User: What chemical problem does this site on the YugN-like family protein from Paenibacillus pose? The binder is a 64-residue minibinder.

Target: MIIDDSGLKGLQAELADLDESSEKLGFVRWQWEYYRATYDLKIEDQPNREDYFLRINTRAVEGKLENPSAVLAVEDVYIGRASFPHGLDYESPIPDAILKSAKQKLAALKQLLA

Starting binder: QSLKERLKEALEEIKEIAKEKGISEEEYIKFFFGEDYYSYMSYAKSIEELEKVFKYVKEELKKV

Modelled complex:
């Protein structure tokens, strides 16, 4: 599921600032190449024994991800159900409480980056 | 040993296993990130959970 109303799409920040702000909220960054990174946050639905991942896709618009002053732009924001040992399930419905929690984290991140 | 420290070690171990196996960087990326293994390992709640996920990922790497 894409979260279209995150308020983050197109936001630009230096890698160091994005890492610091996202880490405060529990996000973990990974990257697959010098110019792209994702920031993932696990959101637990313990009563239903389900886990969800909020995923912020970013792309370097200035510099490379080995440089703390590289500038990243936020692309799309996704939320998917954990389906270990398979990749995230973006097709299953997201419970309203989980989506609300995700949007609260996104708003908090946007505020930290302001 | 903290969970964060064990995660760091486990991530390096997977990388070293891939190097020893001769897996190309492209194949490693497709393997490790394509099924979100990094995310599952990074968000394990305990060292016990991390070791279970890590064991599974190591077994799958043998098949590449």
């Amino acid at each position: 599921m894409i979260i279209d109303d995150s308020g983050l799409k197109g936001l630009q920040a230096e890698l160091a600032d994005l890492d610091e702000s996202s880490e405060k909220l529990g996000f973990v960054r990974w990257q697959w190449e010098y110019y792209r990174a994702t920031y993932d946050l696990k959101i637990e639905d313990q009563p239903n024994r389900e886990d969800y991942f909020l995923r912020i896709n970013t792309r370097a618009v200035e510099g490379k991800l080995e440089n703390p002053s590289a500038v990243l732009a936020v692309e799309d924001v996704y939320i998917g159900r954990a389906s270990f040992p398979h990749g995230l399930d973006y097709e299953s419905p997201i419970p309203d409480a989980i989506l609300k929690s995700a949007k609260q984290k996104l708003a908090a991140l946007k505020q930290l980056l302001a | 040993q903290s969970l964060k420290e064990r995660l760091k070690e486990a991530l390096e171990e997977i990388k070293e296993i891939a190097k020893e196996k001769g897996i190309s960087e492209e194949e490693y990326i497709k393997f490790f990130f394509g099924e979100d293994y990094y995310s599952y390992m990074s968000y394990a709640k305990s060292i016990e959970e991390l070791e279970k996920v890590f064991k599974y990922v190591k077994e799958e790497l043998k098949k590449v």

Model: The target mixes oily and charged groups across its strands and loops. V28, W30, W32, F53 and F84 offer nonpolar surface, while D40, K42, E44 and R55 need partners or water. A binder must cover the first group without stranding the second. Every structure and binding outcome here is computed, not measured.

User: What is the expected outcome of K45P relative to the running best, the starting design?

Model: Binding is likely impaired. Binder K45, in a loop, forms a salt bridge with target E44. Proline removes the charge and restricts the backbone, and either could matter. The variant has no reliable placement on the target, so its contacts are unknown.

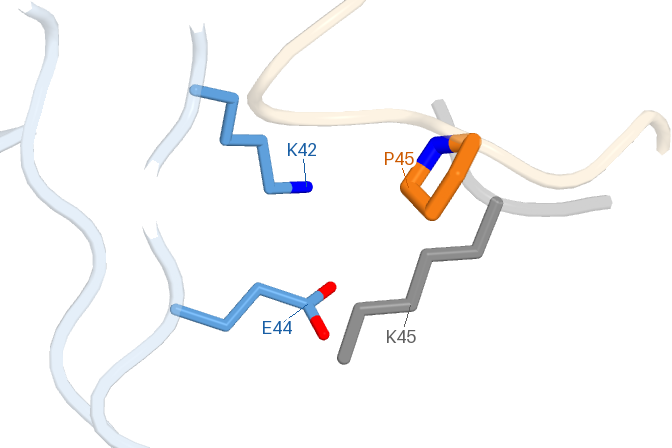
K45P is overlaid on the earlier pose near target K42 and E44, with the old side chain gray, the new one orange and target residues blue. Throughout, dashed lines are the polar contacts of just the one model drawn; the text follows the consensus of the predictions, so the two can differ.

User: Is the variant with Y40D, E49T, V53I and Y56F predicted to bind worse?

Model: Yes, worse. Binder Y40, in helix 3, lies against target F53, A82 and F84 and hydrogen-bonds to the backbone of S83, F84 and H86. Binder V53 and Y56 also cover target F84, while E49 has no lasting contact. Trading the Y40 ring for a charge is a plausible culprit, but the replacements come together and the pose is uncertain.

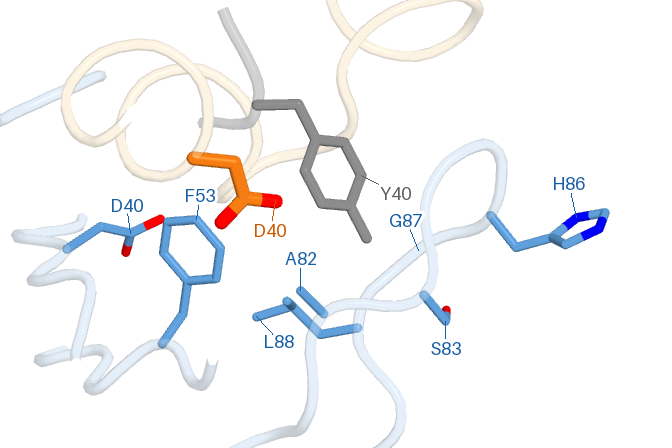
Y40D is overlaid on the earlier pose near target F53, A82, S83 and H86.

User: Would predicted binding be better or worse after Y40F and Y43K?

Model: Worse, apparently. Binder Y43, also in helix 3, rests on target V28, D40, L41, K42 and F53 and hydrogen-bonds to the backbone of G26, V28 and D40. Lysine would bring like charge toward target K42, while Y40F deletes a hydroxyl. With no dependable pose, both remain suspects.

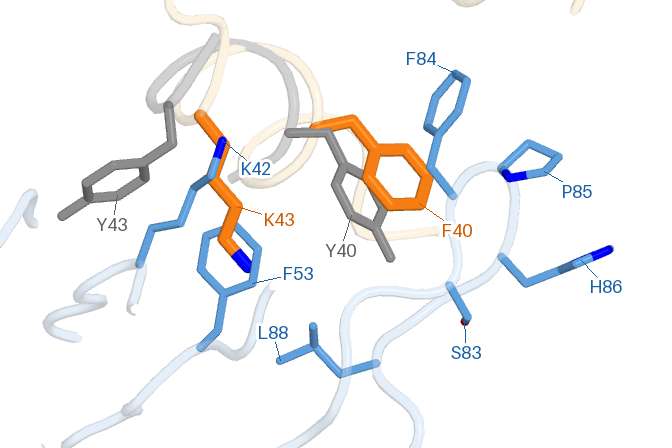
Y43K and Y40F are overlaid on the earlier pose near target K42, F53 and F84.

User: Would E35R with Y43E likely compromise the binder's hold?

Model: Yes, a weaker hold is predicted. Binder E35, in helix 2, hydrogen-bonds to the backbone of target G87, and arginine reverses its charge. Glutamate at binder position 43 would cover target V28 and F53 poorly. These are inferences, since the complex is unresolved.

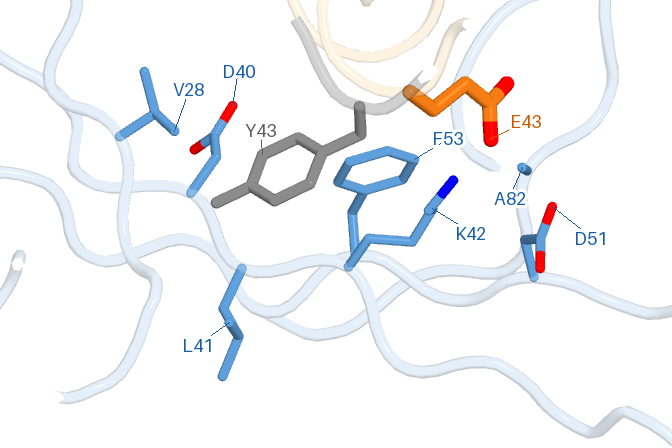
Y43E is shown with target V28, D40, K42 and F53.

User: Should I expect Y43D with K45E to boost binding?

Model: No, expect a decline. No clear arrangement emerges, but the binder gives up a ring and turns its partner for target E44 into a like charge. Added acids may also suit the nearby target D40 and D51 badly.

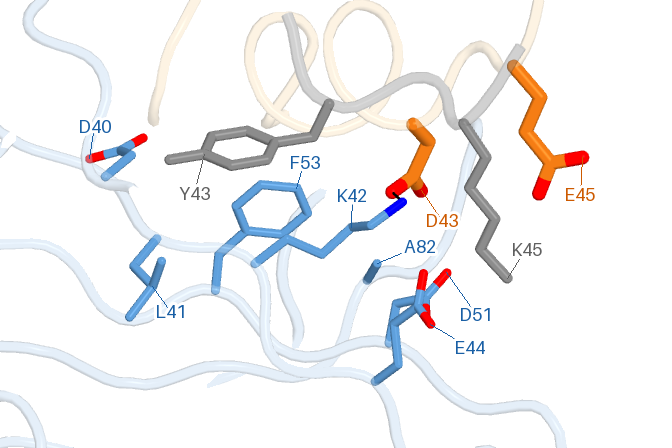
Y43D and K45E are shown with target D40, K42, E44 and D51.

User: How does E35W compare with the running best in predicted affinity?

Model: It falls short. Tryptophan is bulky and cannot accept a hydrogen bond as glutamate does, which may matter beside target G87. The model cannot place this variant securely.

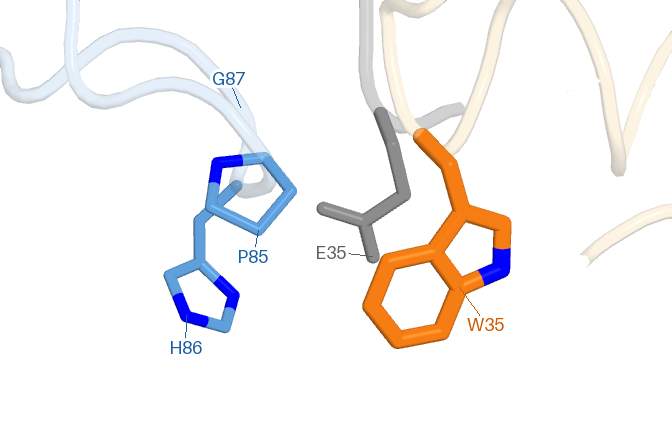
E35W is overlaid on the earlier pose near target P85, H86 and G87.

User: What is the expected outcome of E49P?

Model: Binding is likely impaired. Binder E49 has no persistent target partner and the variant's pose is uncertain, so contacts do not explain this. Proline may disturb helix 4, which carries binder V53 and Y56.

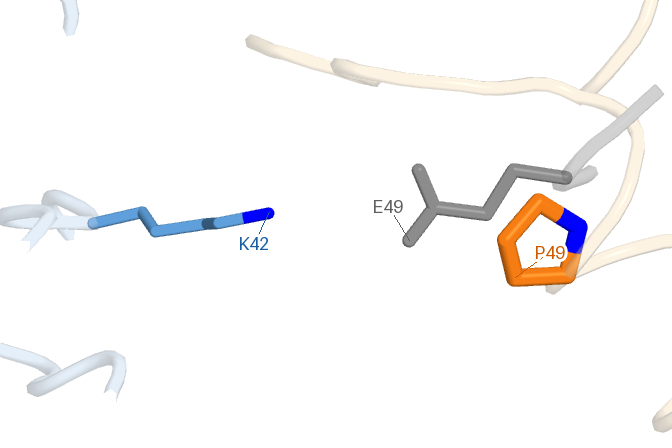
E49P is overlaid on the earlier pose near target K42.

User: Is S39K predicted to bind worse than the running best?

Model: Yes, it is. Binder S39, in helix 3, hydrogen-bonds to target D40 and R55 and touches F53. Lysine finds no settled pose; it is probably too long for this spot and may be repelled by target R55.

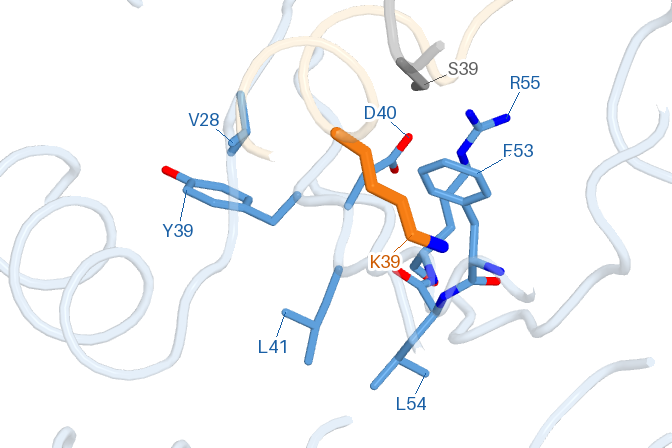
S39K is overlaid on the earlier pose near target D40, F53 and R55.

User: Would modelled binding be better or worse after Y37M?

Model: Worse, it seems. Binder Y37, in helix 3, leans on target F84. Flexible methionine may support that contact less well than a flat ring, though its own contacts cannot be read.

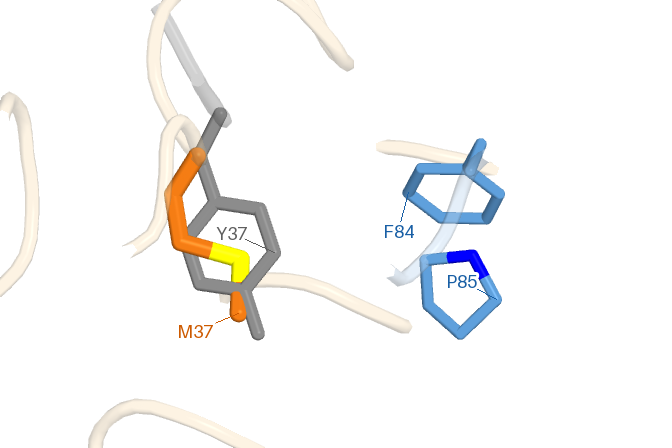
Y37M is overlaid on the earlier pose near target F84 and P85.

User: Would F33L, Y38V, Y40F and S42A together likely compromise the hold?

Model: Yes, that is the prediction. Binder F33 and Y38 both cover target W30, Y38 also hydrogen-bonds to the backbone of target R29, and binder S42 only grazes target V28. Shrinking both rings could uncover W30, and binder position 40 again loses its hydroxyl. The placement is doubtful, and no single cause is isolated.

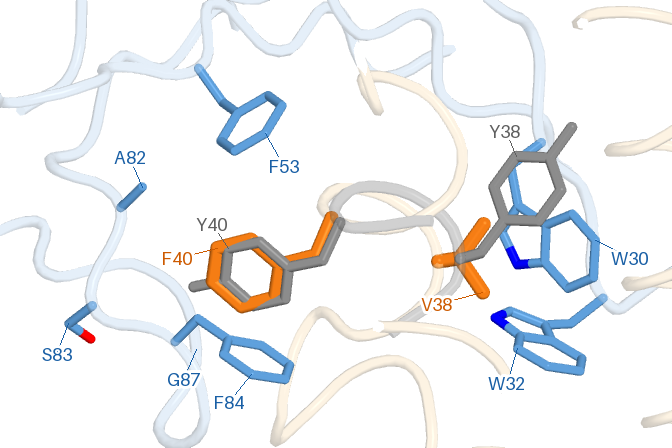
Y40F and Y38V are shown with target W30, F53 and F84.

User: Should I expect a boost from Y38L, S39G, Y40L and Y43Q?

Model: No, a decline is expected. Binder helix 3 loses rings that cover target W30, F84 and V28, plus the hydroxyl facing target D40 and R55. Glycine may also loosen the helix. No trustworthy pose is available to separate these effects.

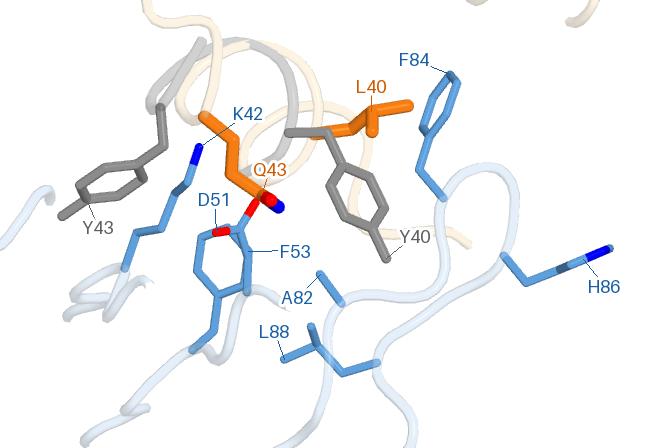
Y43Q and Y40L are overlaid on the earlier pose near target K42, F53 and F84.

User: How does Y56W compare in predicted affinity?

Model: It trails the running best. Binder Y56 sits against target F84 and P85. Tryptophan is also aromatic but may be too large here, a tentative reading because the variant's position is ill defined.

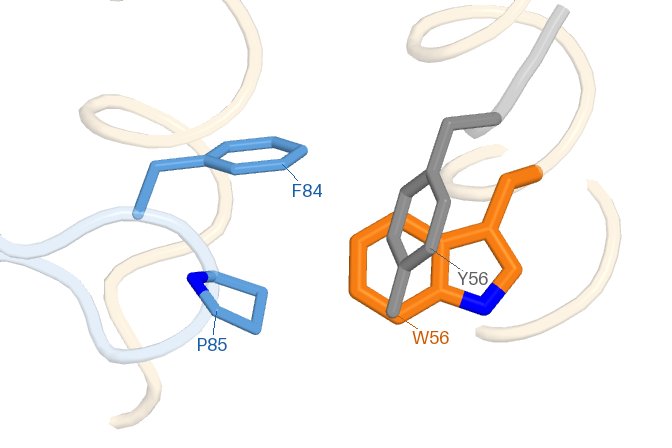
Y56W is shown with target F84 and P85.

User: What is the expected outcome of S39T?

Model: Binding is likely improved. Threonine keeps the hydrogen bonds to target D40 and R55 and the contact with F53, and now also presses against D40. Its extra methyl group probably fills space while the hydroxyl keeps its partners. This variant becomes the running best.

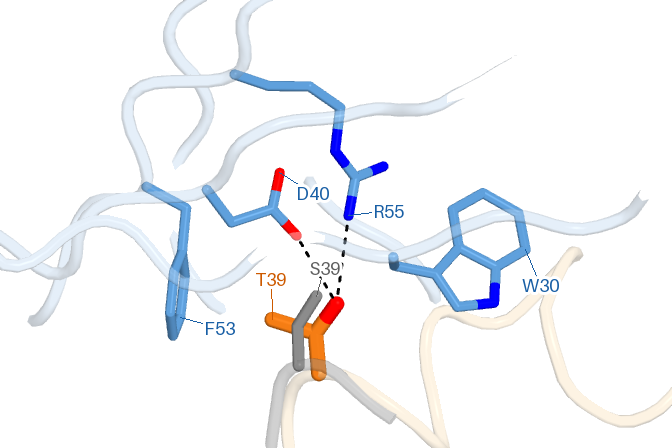
S39T is shown with target D40, F53 and R55.

User: Is E35K with D36Q predicted to bind worse than this running best?

Model: Yes, far worse. Binder D36, in a loop, forms a salt bridge with target R55, touches G87 and hydrogen-bonds to the backbone of L88. Glutamine cannot keep the salt bridge, and E35K adds positive charge next door. Losing both acids plausibly explains the drop, though the new contacts are unknown.

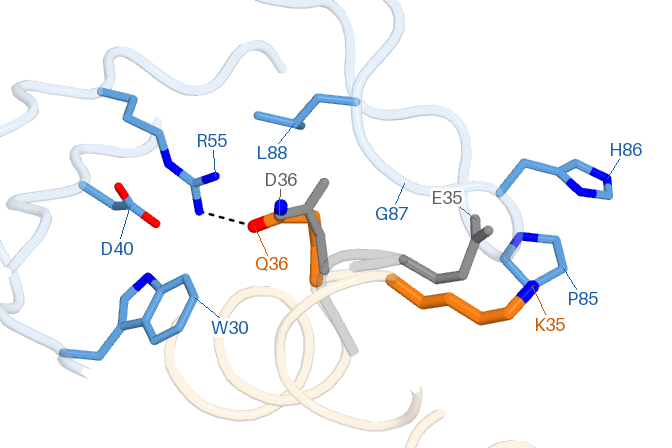
D36Q and E35K are shown with target R55, G87 and L88.

User: Would predicted binding be better or worse after I29K and T39F?

Model: Much worse. Binder I29, in helix 2, makes a nonpolar contact with target W32 and here becomes charged. T39F swaps the hydroxyl serving target D40 and R55 for a bulky ring. Either could be why no convincing complex emerges.

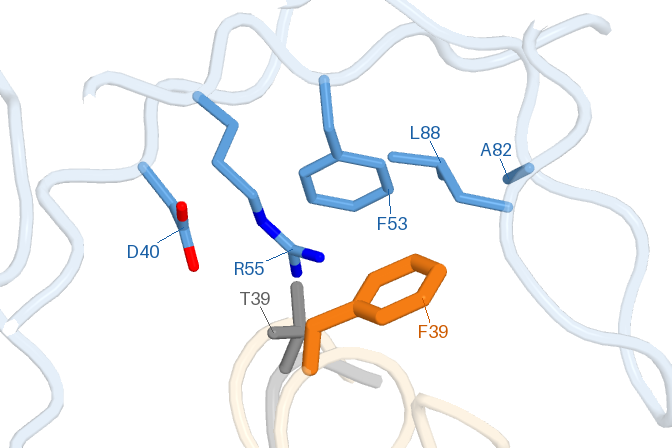
T39F is shown with target D40, F53 and R55.

User: Would E35R with Y40D likely compromise the hold?

Model: Yes, severely, in the prediction. The binder loses the acid that meets target G87 and the ring lodged against target F53, A82 and F84. The pose is again undetermined, so the blame cannot be divided.

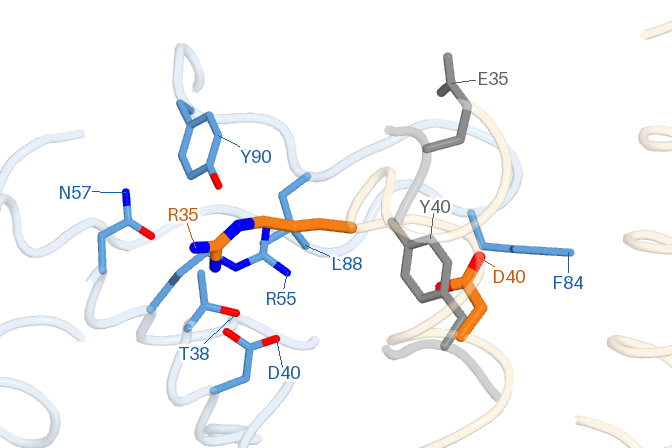
Y40D and E35R are overlaid on the earlier pose near target D40, R55, F84 and L88.

User: Should I expect Y37S with Y38H to boost binding?

Model: No, expect a decline. Binder position 37 loses what is by now only a light touch on target F84 and P85, while H38 still covers target W30. Binder Y40 gains contact with target H86, binder S42 hydrogen-bonds to W30, and the backbone of binder Y43 bonds to K42. Binder K45 also stops crowding that like charge. These apparent gains do not explain the outcome; the lost aromatic bulk may matter more.

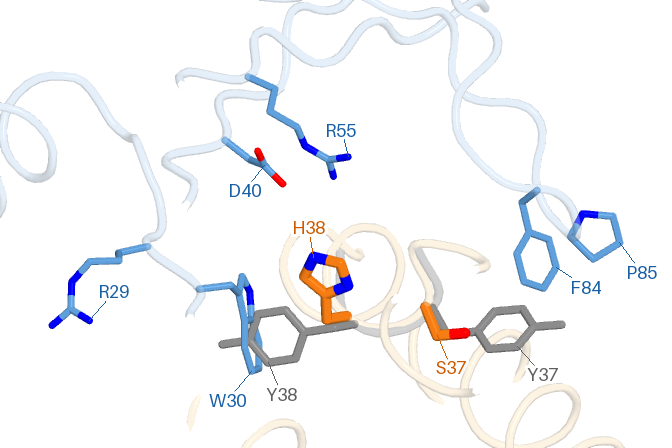
Y38H and Y37S are shown with target W30, F84 and P85.

User: How does E35D with Y43H compare in predicted affinity?

Model: It far outperforms the running best and takes its place. Binder D35 stays acidic but only brushes target H86 and G87, giving up the hydrogen bond. Binder H43 still covers target V28, D40, K42 and F53. It keeps the hydrogen bond to the D40 backbone, drops the one to V28, and bonds to K42 through its own backbone.

Elsewhere, binder Y38 reaches target V28, binder Y40 reaches target H86, and binder E49 forms a salt bridge with target K42, which binder K45 no longer crowds. Shorter side chains may let the binder settle better, but neither replacement can be credited alone.

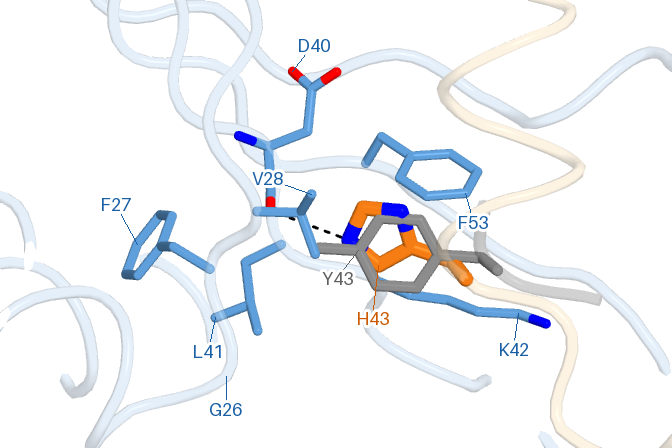
Y43H is shown with target V28, D40, K42 and F53.

User: What is the expected outcome of K30E, H43F, K45R and V53I together?

Model: Binding is likely improved, making this the running best. Binder F43 retains the ring contacts and the backbone bond to target K42 and adds target L41, while losing the hydrogen bond to D40. Binder R45 forms salt bridges with target E44 and D51, where lysine only skimmed K42 and E44. It does sit near the like charge of target K42, whose bridge to binder E49 disappears. Binder I53 covers target F84 as valine does, and position 30 has no regular target contact before or after. The broader packing and new bridges plausibly outweigh the losses, though no replacement is isolated.

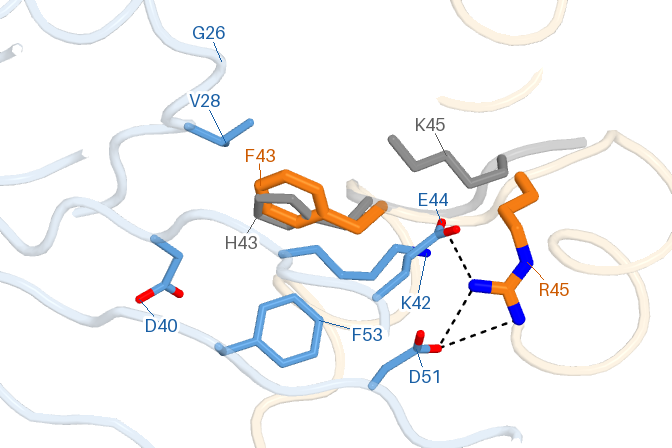
H43F and K45R are shown with target V28, K42, E44, D51 and F53.

User: Which design is best overall, and what does this target want?

Model: The best carries K30E, E35D, S39T, Y43F, K45R and V53I relative to the start. It has a confidently modelled interface and is predicted to bind far better.

Final binder: QSLKERLKEALEEIKEIAKEKGISEEEYIEFFFGDDYYTYMSFARSIEELEKIFKYVKEELKKV

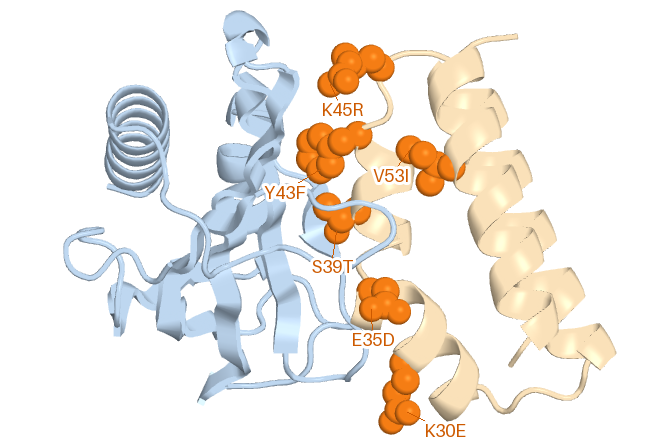
The final complex shows the target in pale blue, the binder in pale orange and the changed side chains as orange spheres.

The predictions favor a ring-rich helix 3. Binder Y40 fits against target F53 and F84 while bonding to the loop backbone, and position 43 suits a ring such as phenylalanine or histidine over target V28 and F53. Binder I29 covers target W32, F33 and Y38 cover W30, and Y37, I53 and Y56 surround F84.

For the polar groups, they favor a small hydroxyl side chain, preferably threonine, at binder position 39 for target D40 and R55. They also favor acids at binder positions 35 and 36, the latter pairing with target R55, and a positive side chain at 45 for target E44 and D51.

They disfavor bulk at binder position 39, tryptophan at 35 or 56, methionine at 37 and proline at 45 or 49. Charge at 40 or 43 and positive charge at 35 also look best avoided, though that evidence comes only from combined replacements.